# Interface replacements in a minibinder against a GNAT acetyltransferase

## The target and its site

The target was a GNAT superfamily N-acetyltransferase from the Terrabacteria group. Its site spanned helices and loops, combining a largely uncharged patch with several charged side chains.

Target sequence: MSFPAETQLILTTPDDPRAQELMDEQQRELAARYGDDDDPEPFDPAALGGSGGAVLLALEGTRPVGCGALRPLLDPPVPGTAEVKRMYVRPEARRRGLARRILTRLEEQARALGYTQVWLETGTGQPEAMRLYETSGYQRIARYGYYANHPLSVCYGKTLQEG

Starting minibinder, 69 residues: MREQLFKDLGLTEEEQKIYGSLKDFKILLKGYEEMIYKLPEDETEEEKEKFKKWYLKSIKKALEDKANQ

The uncharged patch comprised target Y34, T124, G125, P127, M130, P151 and L152, and the charged residues included D37, R33, R95, R131, E134, R140 and R143. The binder met them mainly through helices 3 and 4. Every structure and binding outcome described here was predicted by computation, not measured. Each variant was built on, and compared with, the best design so far, called the template.

## Contacts at target P151 and L152

D24I/K66F gave a predicted gain over the starting design and became the template. Binder position 24, in helix 3, lay against target L152 before and after replacement, while position 66, in helix 4, stayed against target P151. Both replacements put a hydrophobic side chain in place of a charged one beside nonpolar surface, but this pair alone could not show which helped.

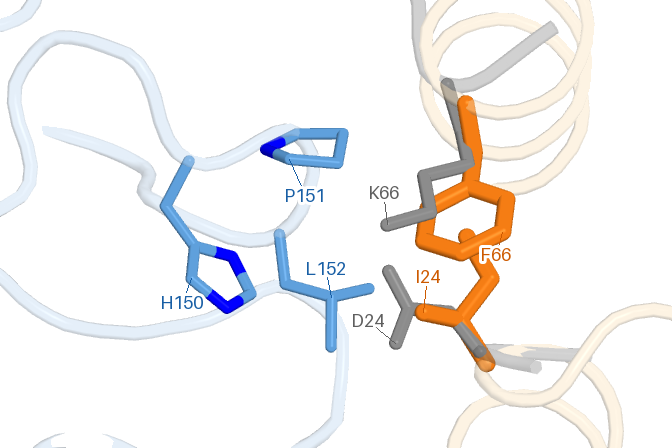
D24I and K66F beside target H150, P151 and L152, with old side chains in gray, new ones in orange and target residues in blue. Only one of the repeated predictions is pictured each time, with dashes for its possible hydrogen bonds; the text follows the consensus of the predictions, so the two can differ.

F66K brought a further predicted gain and was carried forward. The restored lysine rested on target P151 as the phenylalanine had, and a salt bridge from binder E41 to target R95 disappeared, so the contacts did not explain the gain. The template now differed from the start only by D24I, which isolated that replacement as favorable, probably because isoleucine suits target L152 better than a carboxylate does.

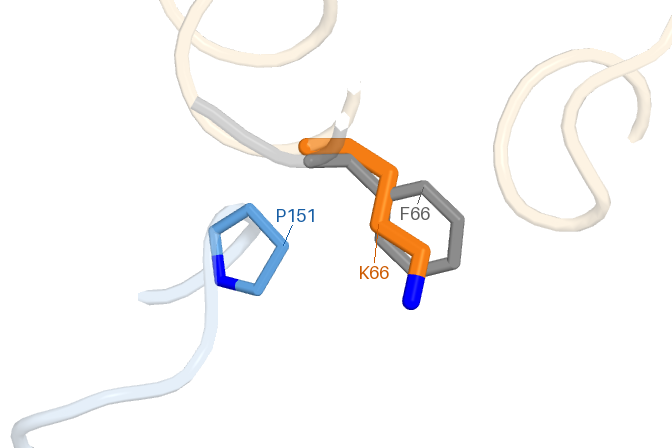
F66K next to target P151.

## Helices 3 and 4 along the target loops

L28Q/S58Y produced a large predicted loss, and the binder could not be placed reliably on the target. In the template, L28 of helix 3 sat against target T124 and L152, while S58 of helix 4 only grazed target T124, M130 and R140. A polar amide may have suited the first site poorly, or a bulky ring may have crowded the second.

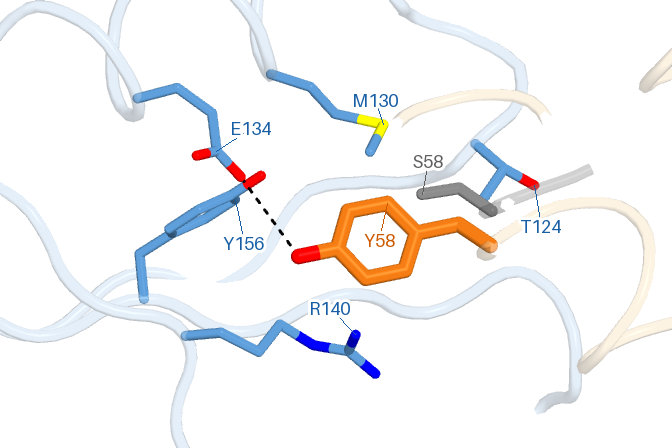
S58Y among target T124, M130, E134, R140 and Y156.

I24M/D65V was expected to be a much weaker binder. Methionine kept the isoleucine's contacts with target P151 and L152. In helix 4, valine still touched P151 but could not form the aspartate's salt bridge to target R143. Binder Q69 also lost its hydrogen bond to the target N149 backbone, and binder E34 came near the like charge of target E128. The missing bridge was a plausible cause, though not an isolated one.

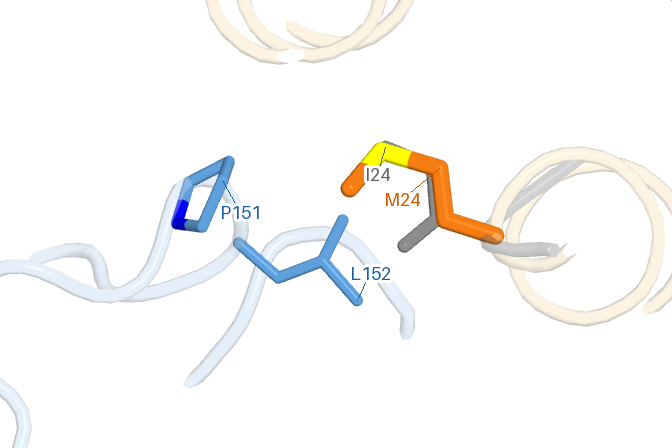
I24M beside target P151 and L152.

## Charge pairs at target D37 and R131

K23Q/E43K led to a large predicted loss, with no dependable bound arrangement. Binder K23, in helix 3, had formed a salt bridge with target D37, and binder E43, in a loop, had formed one with target R131. The replacements neutralized the first charge and reversed the second, which could have turned attraction to R131 into repulsion.

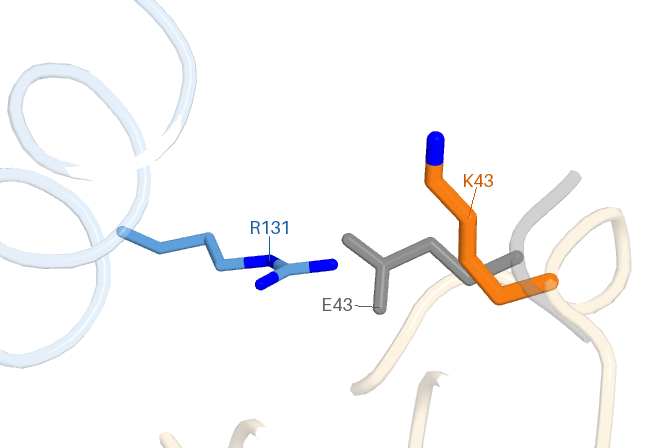
E43K near target R131, with the variant superimposed on the template's pose.

K23R/E47D was expected to bind more weakly than the template. Both charges were conserved, but arginine made only marginal contact with target D37, where lysine had packed and formed a salt bridge. Binder position 47, in helix 4, skimmed target R131 with either acid. Side-chain shape or reach may therefore have mattered at one or both positions.

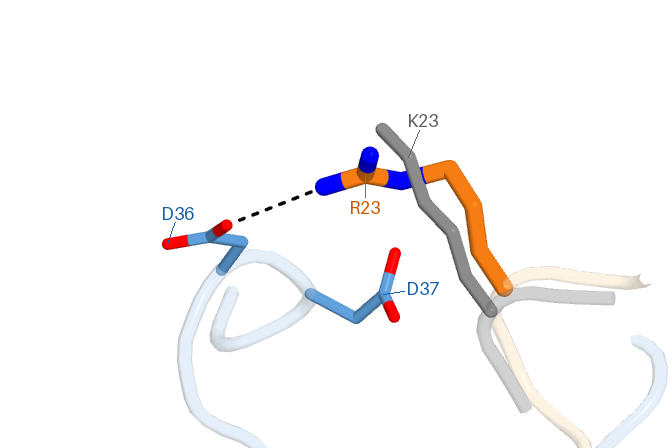
K23R beside target D36 and D37.

## The surface around target T124 and P127

For W54Y/Y55E, the outcome was a large predicted loss, and no convincing complex emerged. In binder helix 4, W54 had covered target M130 and E134. Its neighbor Y55 had packed against target T124, P127 and M130 while hydrogen bonding to the T124 backbone. Glutamate would put a charge on that mostly nonpolar surface and offer no ring, a likely problem, although the smaller aromatic at 54 may have contributed.

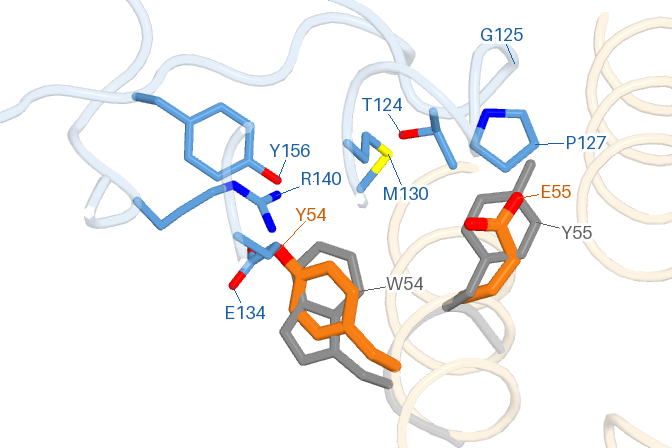
W54Y and Y55E superimposed on the template's pose, near target T124, P127, M130 and E134.

M35V/F51V also gave a large predicted loss and left the binder's position uncertain. Binder M35, in helix 3, and F51, in helix 4, had both leaned on target P127, with F51 also reaching target R131. Valine is hydrophobic but short, and its branched shape is less favorable in helices, so nonpolar character alone was apparently insufficient for this pair.

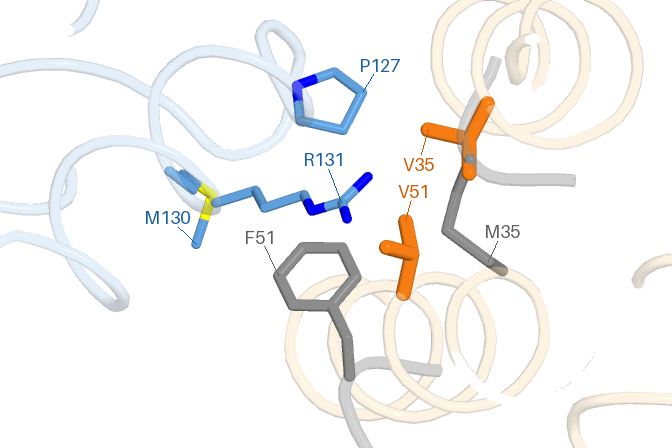
M35V and F51V around target P127, M130 and R131.

I27L/E34Q, both in helix 3, was expected to be a far weaker binder. I27 had contacted target Y34 and L152, whereas leucine left L152 and met target R33, Y34 and G125. Binder E34 gave up its salt bridge to R33, and the glutamine lay against target P127. Packing was also lost from binder K23, M35 and W54 to target D37, P127 and M130, respectively, suggesting that two conservative replacements had shifted the wider interface.

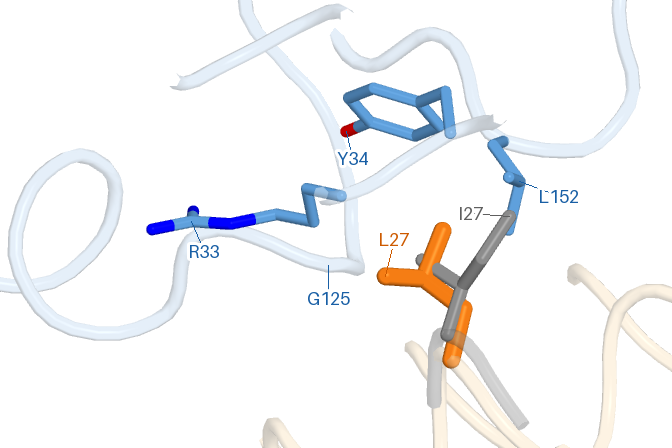
I27L among target R33, Y34, G125 and L152.

L28M alone caused a large predicted loss. The leucine had fitted against target T124 and L152, and with methionine no reliable binding mode was found. Since both side chains are hydrophobic, the position seemed to depend on leucine's branched shape, which a longer, more flexible chain would not reproduce.

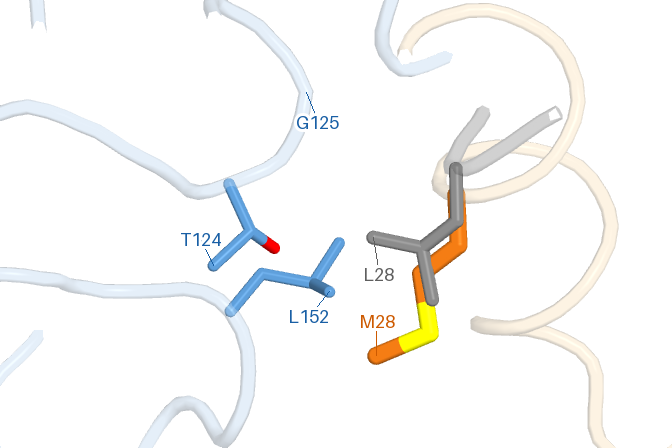
L28M beside target T124, G125 and L152.

With I27Y/Y55F, the predicted loss was again large, and the docking was uncertain. Tyrosine may have been too bulky for the space binder I27 occupied against target Y34 and L152. Phenylalanine retained a ring at binder position 55 but lacked the hydroxyl needed to bond with the target T124 backbone. Either change could have been responsible.

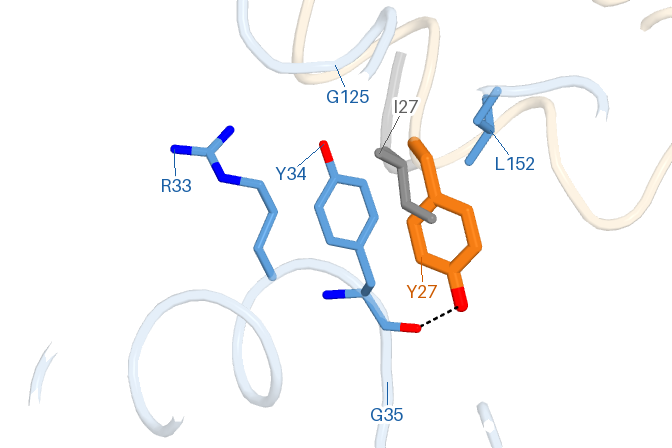
I27Y near target R33, Y34, G125 and L152.

L28E/A62I was expected to bind much more weakly and yielded no trustworthy complex. Glutamate introduced a charge where binder L28 had met target T124 and L152, and, like glutamine and methionine, it lacked leucine's nonpolar branched tip. Binder A62, in helix 4, had only brushed target T124, P151 and L152, but that need not have meant there was room for isoleucine.

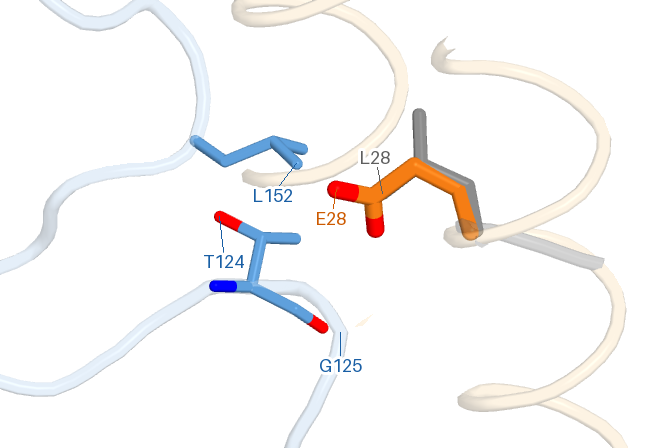
L28E superimposed on the template's pose, with target T124, G125 and L152.

A large predicted loss likewise followed Y55A/A62L, with the binder's placement unresolved. Alanine removed both the ring that had covered target T124, P127 and M130 and the hydrogen-bonding hydroxyl. The extra bulk at binder position 62 did not compensate and may itself have been disruptive.

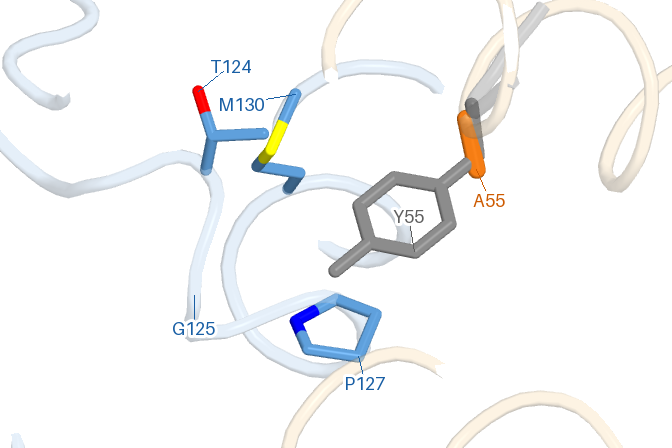
Y55A superimposed on the template's pose, with target T124, G125, P127 and M130.

## Helix 4 at target E134 and R143

W54I/D65E gave a large predicted gain and became the template. Isoleucine kept the tryptophan's contact with target E134 but not with M130, while binder F51 gained contacts with both. E65 preserved the salt bridge to target R143 and the packing against P151. The smaller residue at 54 may have let F51 settle closer, or the longer acid may have reached R143 more comfortably, but neither replacement was tested alone. The salt bridge from binder K23 to target D37 and the hydrogen bond from binder Q69 to target N149 were both lost, so neither appeared essential.

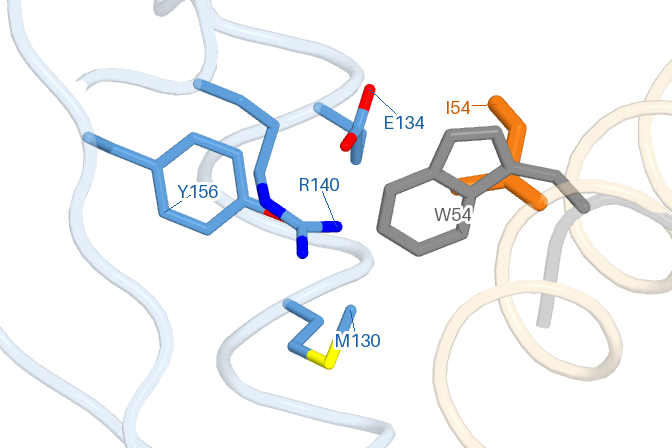
W54I beside target M130, E134, R140 and Y156.

## Positions around target R95, R131 and R33

G20E/K38Q left predicted binding essentially unchanged, and the template was retained. Binder position 20, in helix 2, had no consistent target contact with either residue, and loop position 38 stayed at the fringe of target R95. Such limited involvement probably explained why the charge changes were tolerated.

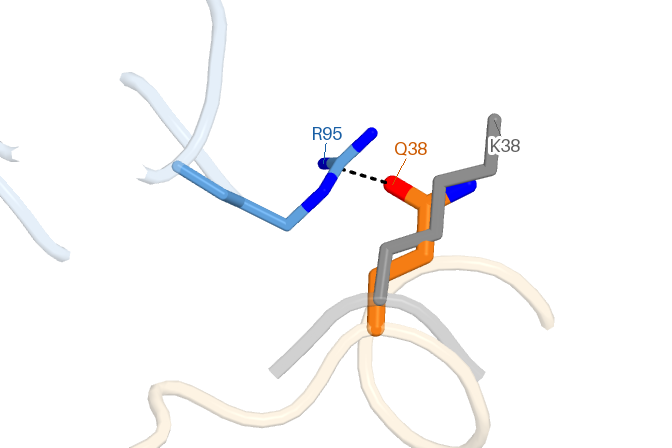
K38Q near target R95.

F51V, this time on its own, resulted in a large predicted loss. The phenylalanine had spanned target P127, M130, R131 and E134, whereas valine reached only R131. The broad ring appeared to be needed to cover the proline, the methionine and the aliphatic stems of the charged residues together.

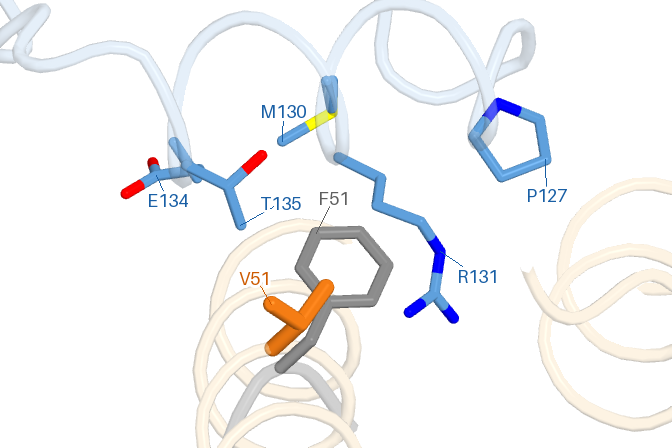
F51V among target P127, M130, R131, E134 and T135.

E34Y/E47D was expected to be a much weaker binder, and its bound position could not be established. Tyrosine removed the charge with which binder E34 had paired with target R33, and aspartate shortened a side chain that had scarcely reached target R131. Loss of the R33 bridge would fit the earlier variant containing E34Q, but E47D had also appeared in a predicted loss, so the cause remained open.

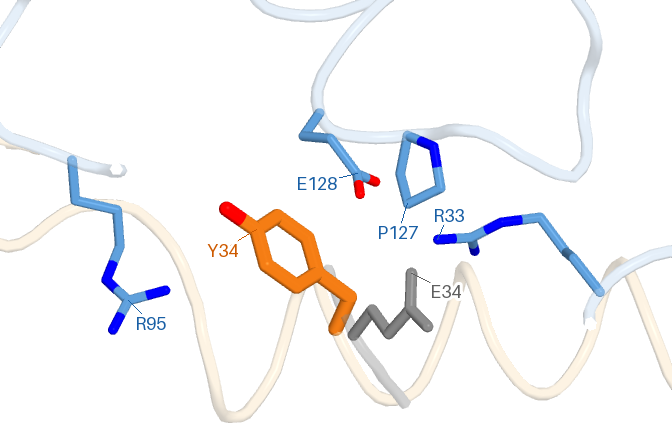
Binder E34Y superimposed on the template's pose, near target R33, R95, P127 and E128.

## The interface as a whole

The best design carried D24I/W54I/D65E. It showed a large predicted gain over the start, and its interface was modelled with confidence.

Final sequence: MREQLFKDLGLTEEEQKIYGSLKIFKILLKGYEEMIYKLPEDETEEEKEKFKKIYLKSIKKALEEKANQ

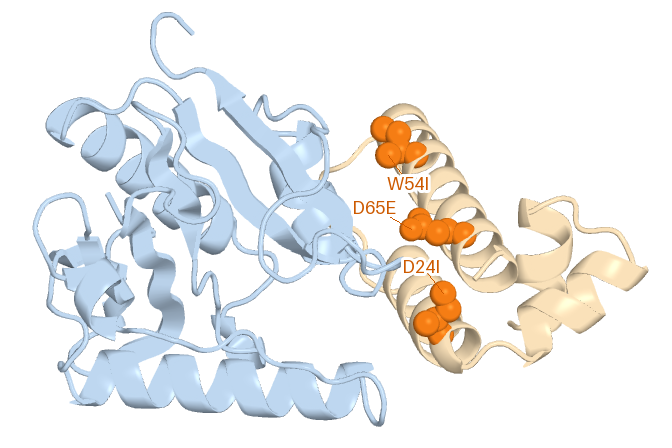
The final complex, with the target in pale blue, the binder in pale orange and side chains that differ from the start as orange spheres.

The predictions favored a closely fitted hydrophobic face on the binder. In helix 3, this meant I24, I27 and L28 around target L152, with M35 on target P127. In helix 4, it meant F51 across target P127 and M130, and Y55 supplying both a ring and a hydrogen bond to the target T124 backbone. The evidence was most direct for I24, L28 and F51, whose effects were isolated.

Around that face, the favored design paired binder E34, E43 and E65 with target R33, R131 and R143, respectively, and the small polar S58 hydrogen bonded to target R140. I54 and E65 were favored as a pair, lysine was preferred to phenylalanine at 66, and positions 20 and 38 tolerated the replacements tried. The predictions argued against replacing L28 or shrinking F51 and, on the less direct evidence of paired replacements, against altering I27 or Y55, enlarging S58 or A62, or removing the acids that bridged to the target's arginines.